# Side-chain swaps in a nanobody against MsrA

The target is the peptide methionine sulfoxide reductase MsrA.

Target sequence: MARTEHATFAGGCFWCMVHPFDEIPGVLQVTSGYTGGQVPHPTYEEVCQQDTGHREAVDIVFDPDQVSYETLLDIYWRQIDPLDPGGQFADRGPSYRTAIFYHSEAQRQAAEASKTRIQAKFHGPIATEILPAAPFYPAETYHQDYYRKNPVHYQRYRIGSGREQFLRQHWAD

Starting nanobody, numbered sequentially along the chain: QVQLVESGGALVQPGGSLRLSCAASGFTSDILMVRWYRQAPGKEREWVAGMKIFPGGKSYEDSVKGRFTISRDDARNTVYLQMNSLKPEDTAVYYCNVITGQNYWGQGTQVTVSS

Here is the predicted structure of the unmutated complex.
């Protein structure tokens, strides 16, 4: 069996967090879901009420021999506004706050090192939290791979929310 | 041209209720998300409530949860904020916000809660 590892990232709306991870060689699966809270098996509507403790997140299954956790971290930082403590772009509240959920001490150390490097690039304190992994609950089927299933609606949301413009402004490569 | 017009702001006693309306007109694209923000004197504009038209989830800032309800009437093309159990700290100008593929703001309506 191929060796696998999990990476779990919260970056606001989990529709926006699937690509580009799902196209990276060595990434085997990307699942949109809820994690970090105490309510088991939450629904989207429950999480939207902002009182479950859950964050919208993606769980990434990857082969560490093909792609490093550090590479996934570099990609993650490029998907978010790391200075926003209240949510992400148009999406406000605790369920949209950024976080890295580590699955090992090695992941924690890599995440902390990456946060230090990113701090040098941004004026102001990085709001993204580094937290131990918690149970991950996959979201409803219609949320999975949303950017691929509904590309026009997704793109209008990404632009209208302000995410697209922010990422172009800060990561124009 | 796109217009968002808020109404329903008033002076009300603590514990009272108000219903704010936001009349939307001139949109040529489907509305994706509607939000209410508020701004108290000397403070930054803060998020109060939001609703994604699809998939329909509603969300609220902690201090208003259980007291405020966001809703939309498609037939009237109007967004509402029902505010119950009002407190002096709810005093602010309330703004309607609509997202399509662009982001639109209304001009605001004043809510004042005082005894």

Every structure and binding effect described here is a computer prediction, not a measurement.

## Trial 1

The first swap is glutamine in place of Lys52 in the nanobody's CDR2. The lysine forms a salt bridge with the target's Asp91, hydrogen-bonds to Tyr44, Tyr96 and Tyr157, and rests against Tyr157.

The swap is predicted to weaken binding, so the starting sequence remains the working design. Glutamine keeps only the bond to Tyr44. Shorter and uncharged, it is probably a poor partner for an aspartate set among tyrosines.

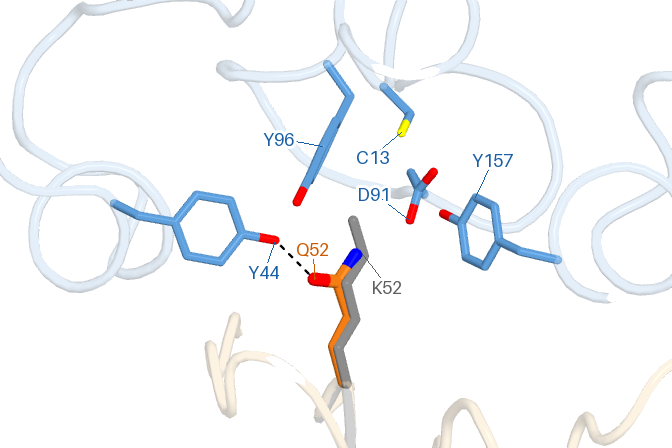
Glutamine in place of Lys52 near Tyr44, Asp91, Tyr96 and Tyr157, with the old side chain gray, the new one orange and target residues blue. In every panel, a dashed line is a polar contact in that particular model; only those that persist from model to model count as bonds in the text.

## Trial 2

In CDR3, histidine goes in place of Asn103, which hydrogen-bonds to the backbone of the target's Gly160.

This variant ranks far worse and is dropped. It has no reliable docking geometry, so we can only guess that a rigid ring sits badly against that stretch of backbone.

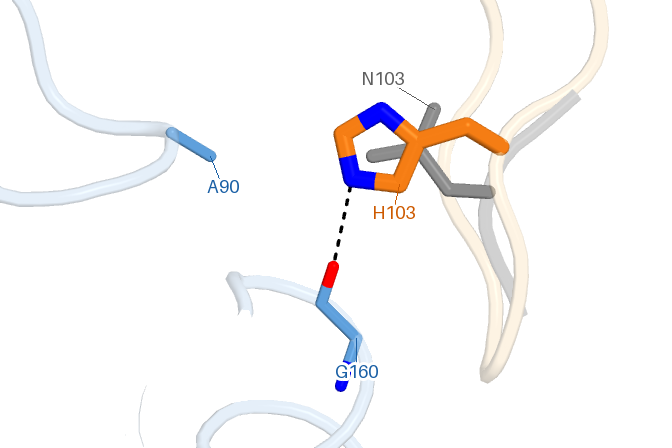
Histidine in place of Asn103, with the target's Ala90 and Gly160.

## Trial 3

Next comes threonine in place of Gly101, a CDR3 residue that only grazes the target's Arg156, Ile159 and Gly160.

The swap is predicted to be advantageous and enters the working design. Thr101 packs against Arg156, and the surroundings adjust: the binder's Asp30 gains a salt bridge to that arginine, and Ser59 a hydrogen bond to the backbone of the target's Cys48. Meanwhile the binder's Leu32 leaves His153 and Tyr157, and Asn103 loses its bond to Gly160. A small branched side chain plausibly fills space beside the arginine and steadies the loop.

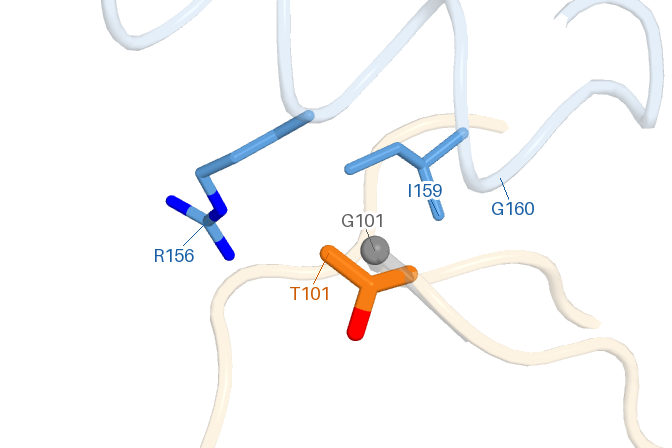
Threonine in place of Gly101, beside the target's Arg156, Ile159 and Gly160.

## Trial 4

This trial combines tryptophan in place of Asp30, in CDR1, with methionine in place of Lys52. The aspartate pairs with the target's Arg156, while the lysine pairs with Asp91, bonds to Tyr96 and leans on Tyr157.

The pair is predicted to be severely damaging and is discarded. No dependable pose emerges. Each swap removes a charge used in a salt bridge, so either or both could be responsible.

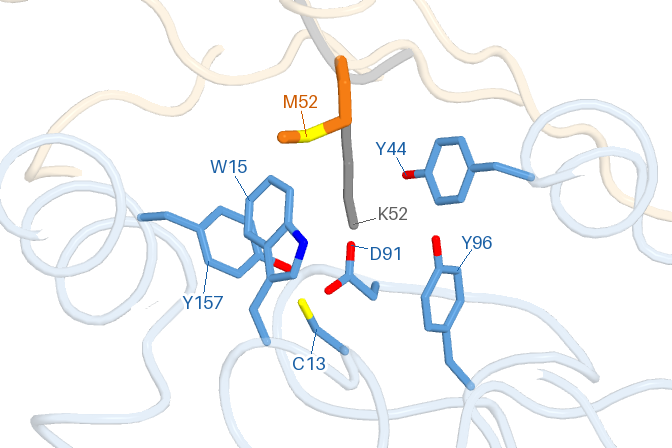
Methionine in place of Lys52, overlaid on the working design's pose near the target's Asp91, Tyr96 and Tyr157.

## Trial 5

Here we have glutamate in place of Met33, a CDR1 residue lying against the target's Ala90.

The result is a much poorer predicted binder, and methionine stays. The complex is too uncertain to read contacts from, but a carboxylate would probably be uncomfortable against alanine's methyl group, with the acidic Asp91 next door.

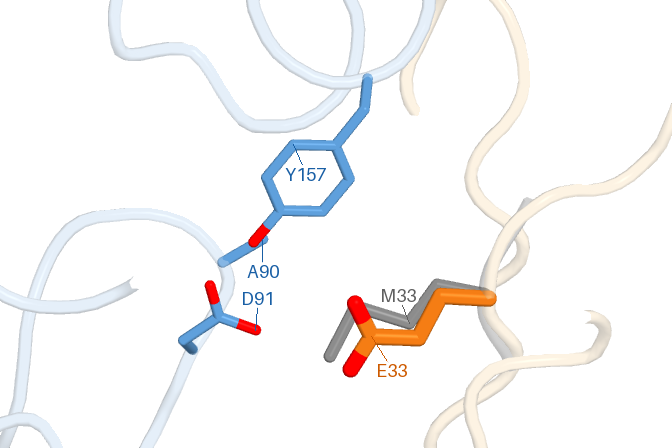
Glutamate in place of Met33, overlaid on the working design's pose beside the target's Ala90, Asp91 and Tyr157.

## Trial 6

CDR3 takes valine in place of Ile99 and tyrosine in place of Thr101. The isoleucine sits against the target's Gly160, and the threonine against Arg156.

Together they rank far worse, and neither is kept. The nanobody finds no convincing placement. Valine might leave a gap and tyrosine might crowd the arginine, but this trial cannot separate those effects.

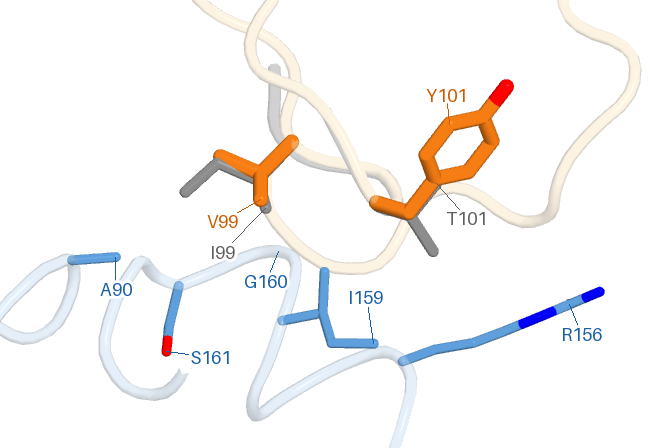
Tyrosine in place of Thr101 and valine in place of Ile99, near the target's Arg156, Ile159 and Gly160.

## Trial 7

The swap is leucine in place of Gly57, in CDR2, where the binder just brushes the target's Tyr44 and Cys48.

Leucine is predicted to weaken binding greatly, so glycine remains. With no trustworthy pose, the cause is open: there may be no room for a large side chain, or the loop may need backbone angles that glycine adopts most easily.

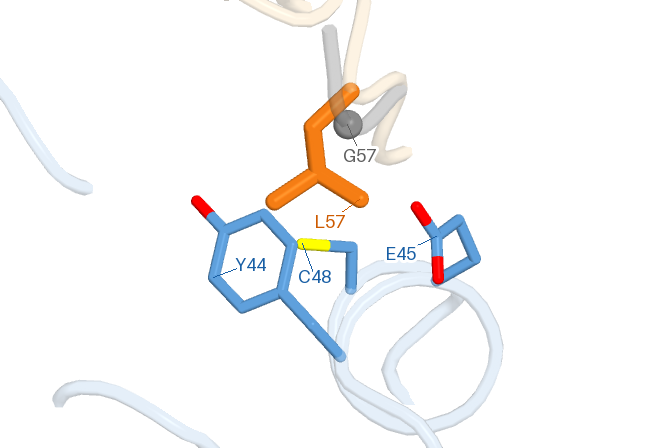
Leucine in place of Gly57, overlaid on the working design's pose near the target's Tyr44, Glu45 and Cys48.

## Trial 8

Isoleucine in place of Lys58 comes together with serine in place of Thr101. The lysine, in CDR2, makes only glancing contact with the target's Cys48 and Gln49, while the threonine packs against Arg156.

The variant ranks worse and is set aside. Both new residues touch what their predecessors did, and the binder's Leu32 and Pro55 even gain packing on Tyr157 and His143, respectively. The contacts do not explain the decline. Threonine's missing methyl group is a candidate, though not an isolated one.

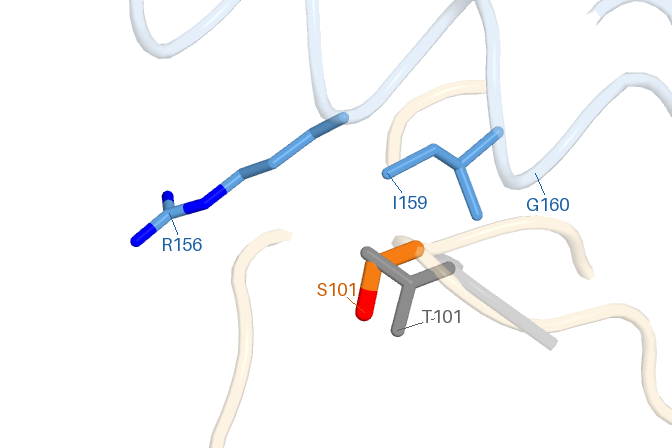
Serine in place of Thr101, with the target's Arg156, Ile159 and Gly160.

## Trial 9

Now methionine stands in place of Arg35, a CDR1 residue that both packs against the target's Ala90 and hydrogen-bonds to its backbone.

This is predicted to be damaging, and arginine is retained. Met35 preserves the packing but loses the hydrogen bond. The site seems to want a long side chain ending in a donor, which methionine cannot supply.

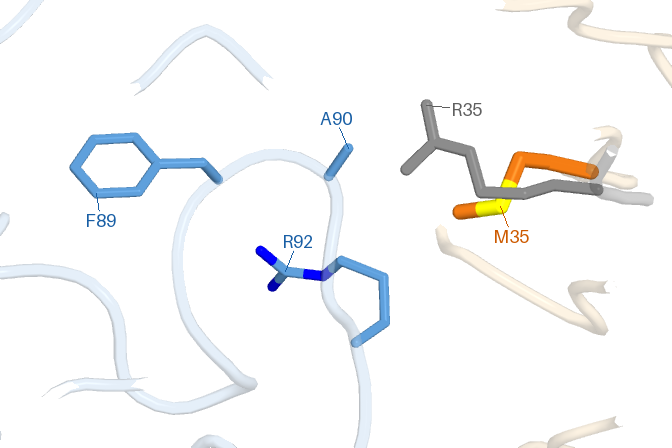
Methionine in place of Arg35, beside the target's Phe89, Ala90 and Arg92.

## Trial 10

Tyrosine in place of Thr101, the residue resting on the target's Arg156, is now tested alone.

It gives a far poorer predicted binder and is rejected. Tyr101 still packs on Arg156, and the binder's Leu32 regains Tyr157, but Asp30 loses its salt bridge to the arginine. The large ring probably disturbs that pairing. This swap could account for much of the decline in trial 6, leaving the effect of valine at 99 unknown.

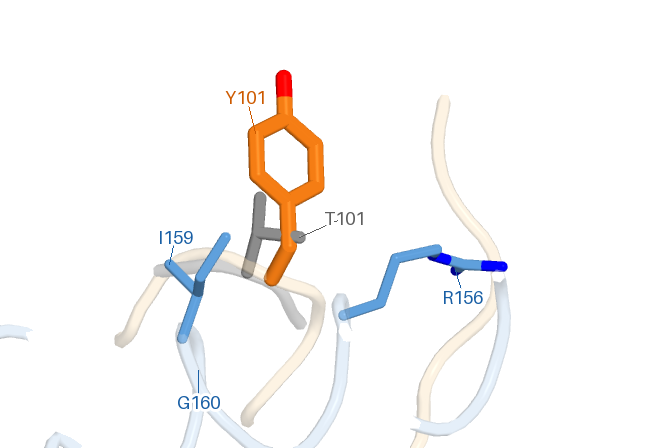
Tyrosine in place of Thr101, with the target's Arg156, Ile159 and Gly160.

## Trial 11

CDR2 receives proline in place of Lys52 and leucine in place of Phe54. The lysine engages the target's Asp91, Tyr96 and Tyr157, and the phenylalanine lies against Tyr146.

Predicted binding is much weaker, and the working design is unchanged. No well-defined complex results. Proline removes the charge and constrains the backbone, making it the likelier culprit, although leucine's share cannot be judged.

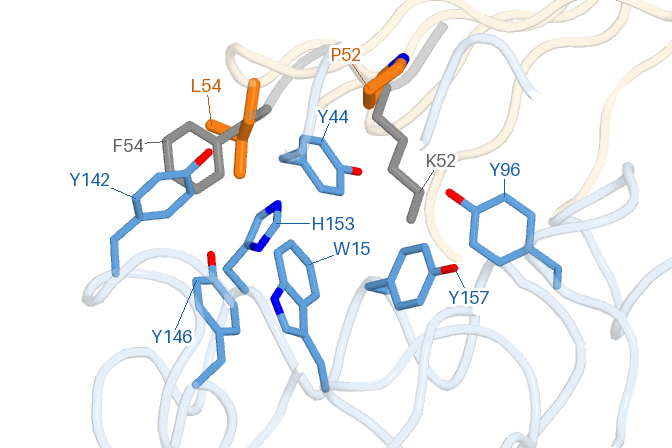
Proline in place of Lys52 and leucine in place of Phe54, overlaid on the working design's pose near the target's Tyr96, Tyr146 and Tyr157.

## Trial 12

We return to CDR3 with glutamine in place of Asn103, which by now has no consistent contact with the target.

The swap is predicted to strengthen binding and is carried forward. Gln103 only skims the target's Gly160 and Ser161, too little to explain the gain clearly. The extra methylene may bring a flexible amide within reach of the backbone, without the rigid bulk of histidine.

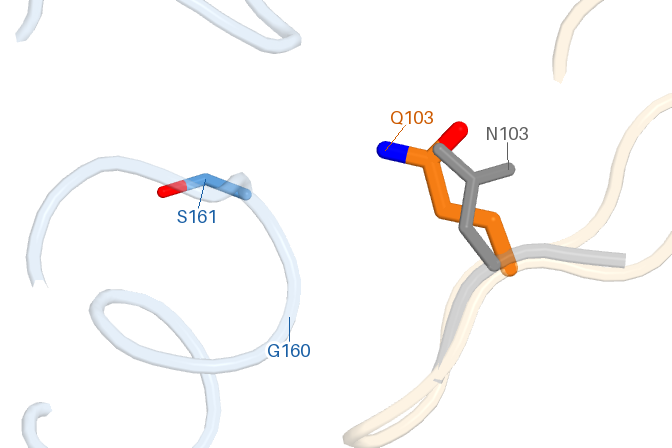
Glutamine in place of Asn103, near the target's Gly160 and Ser161.

## Trial 13

In CDR1, isoleucine goes in place of Leu32, which currently packs against the target's Arg156.

The change is predicted to be tolerated, ranking about the same, and leucine stays. Ile32 packs on Tyr157 instead. One hydrophobic contact appears to be traded for a comparable one along the same target helix.

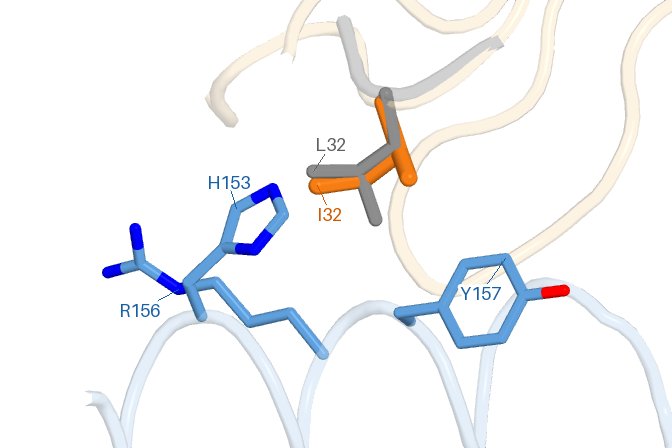
Isoleucine in place of Leu32, beside the target's His153, Arg156 and Tyr157.

## Trial 14

This trial puts isoleucine in place of both Phe54 and Lys58. The phenylalanine now packs against the target's Tyr142 and Tyr146, while the lysine hardly meets Cys48 and Gln49.

The pair makes a better predicted binder, and both swaps join the working design. Ile54 packs on His153, the binder's Pro55 gains contact with His143, and Ile58 stays as peripheral as the lysine was. A smaller residue at 54 may let CDR2 settle differently. However, Pro55 also reached His143 in trial 8, which shared Ile58, so neither swap can take the credit alone.

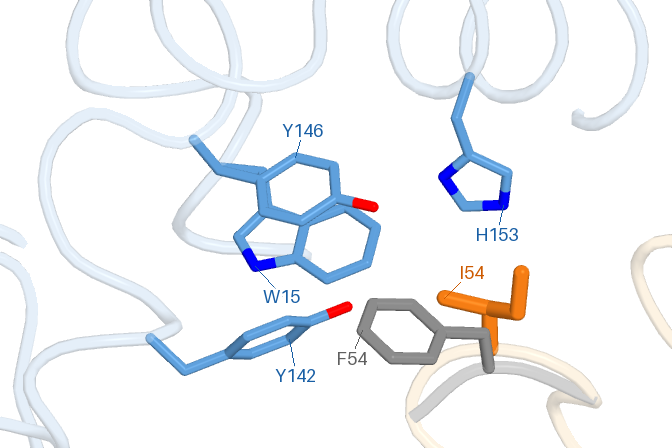
Isoleucine in place of Phe54, among the target's Trp15, Tyr142, Tyr146 and His153.

## Trial 15

The next swap is valine in place of Thr100, a CDR3 residue in only faint contact with the target's Arg156 and Gly160.

The variant ranks worse and is not adopted. Val100 is just as marginal, yet Arg156 loses both its salt bridge with the binder's Asp30 and its packing with Thr101. Since valine is nearly threonine's shape, the hydroxyl may be helping to position these neighbours.

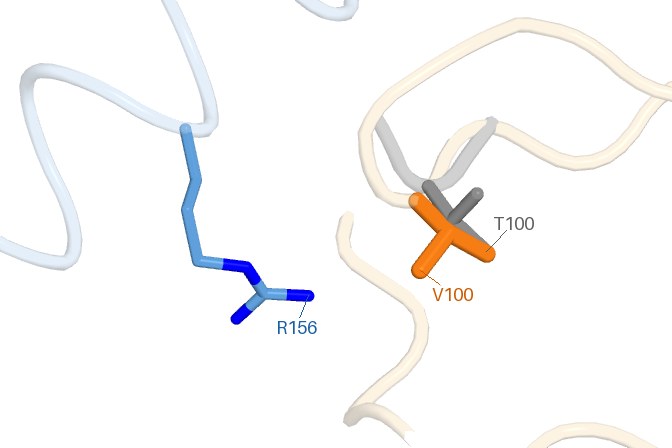
Valine in place of Thr100, near the target's Arg156.

## Trial 16

Glutamate goes in place of Asp30, the binder's salt-bridge partner for the target's Arg156.

Predicted binding is essentially unchanged, and aspartate is kept. Glu30 makes the same salt bridge, suggesting that the flexible arginine accommodates either length of acid.

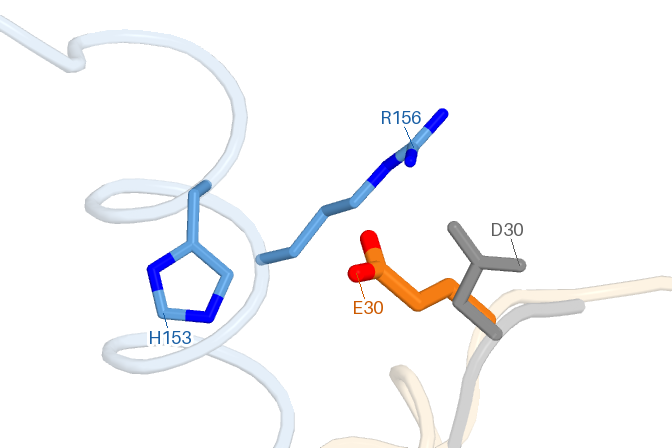
Glutamate in place of Asp30, with the target's His153 and Arg156.

## Trial 17

Here aspartate in place of Ser59 accompanies arginine in place of Gln103. The serine, in CDR2, bonds to the backbone of the target's Cys48 and packs against Gln50. In the current working design, the glutamine bonds to the backbone of Gly160.

The combination is predicted to be highly damaging and is abandoned. Its binding mode is unresolved. Both swaps bring charge to sites served by neutral polar groups, and either might disrupt a close approach to the target's backbone.

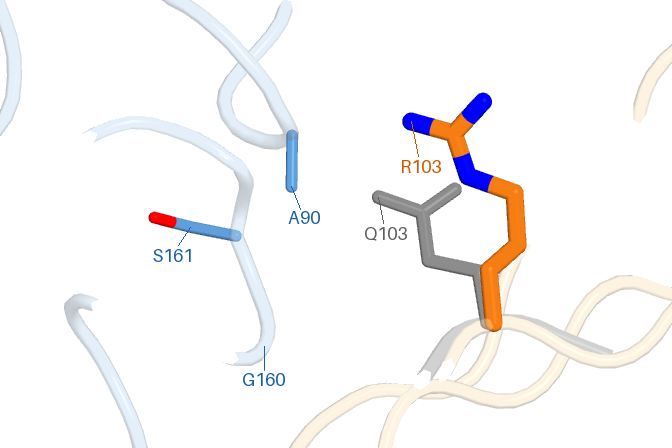
Arginine in place of Gln103, overlaid on the working design's pose near the target's Ala90, Gly160 and Ser161.

## Trial 18

This trial pairs threonine in place of Lys52 with valine in place of Ile58. The lysine holds the target's Asp91 and Tyr96, whereas the isoleucine scarcely touches Cys48 and Gln49.

The variant ranks far worse, and neither swap is kept. No credible pose is found. Threonine lacks lysine's reach and charge, and every replacement of Lys52 has accompanied a decline, though valine may also contribute.

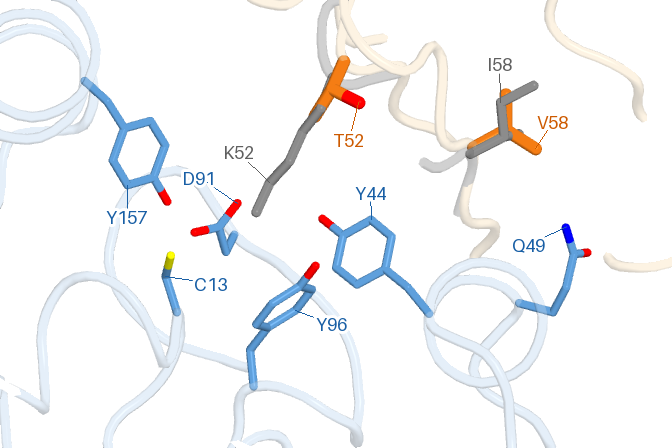
Threonine in place of Lys52 and valine in place of Ile58, overlaid on the working design's pose near the target's Gln49, Asp91 and Tyr96.

## The final design and what MsrA wants

The best design is the one from trial 14, carrying Ile54, Ile58, Thr101 and Gln103. It ranks far better than the starting nanobody, and its interface is predicted with confidence.

Final sequence: QVQLVESGGALVQPGGSLRLSCAASGFTSDILMVRWYRQAPGKEREWVAGMKIIPGGISYEDSVKGRFTISRDDARNTVYLQMNSLKPEDTAVYYCNVITTQQYWGQGTQVTVSS

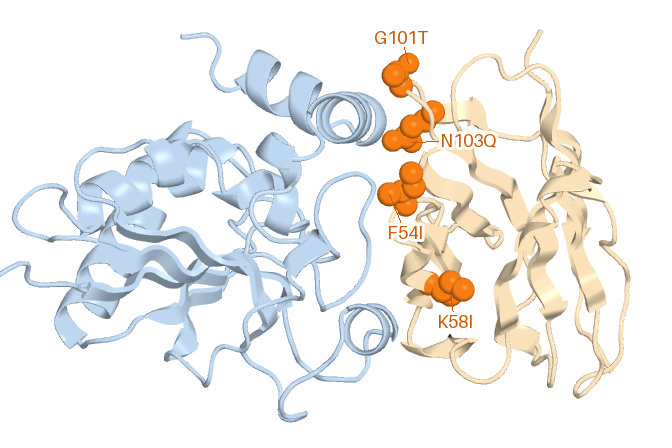
The final complex, with the target pale blue, the binder pale orange and side chains that differ from the start as orange spheres.

Around the target's Ala90 and Asp91, the predictions favor lysine at binder position 52 to reach the aspartate and Tyr96, a long hydrogen-bond donor such as arginine at 35, and a nonpolar residue such as methionine at 33.

Around the target's Arg156 and Gly160, they favor either acid at binder position 30, leucine or isoleucine at 32, threonine at both 100 and 101, and glutamine at 103. The binder's Ile99 adds packing against Gly160.

In CDR2, the favored arrangement has Ile54 against the target's His153, Pro55 among Trp15, Tyr44, Tyr142 and His143, and Ser59 bonded to the Cys48 backbone. Ile54 and Ile58 are supported only as a pair. The framework also contributes in the model, through Trp47 on the target's Arg92 and Lys65 on Gln49 and Asp51, though neither was varied.

The predictions argue against removing the charge at binder position 52 or the donor at 35, placing an acid at 33, and adding bulk such as leucine at 57, tyrosine at 101 or histidine at 103. They favor small additions that leave the salt bridges to Asp91 and Arg156 intact.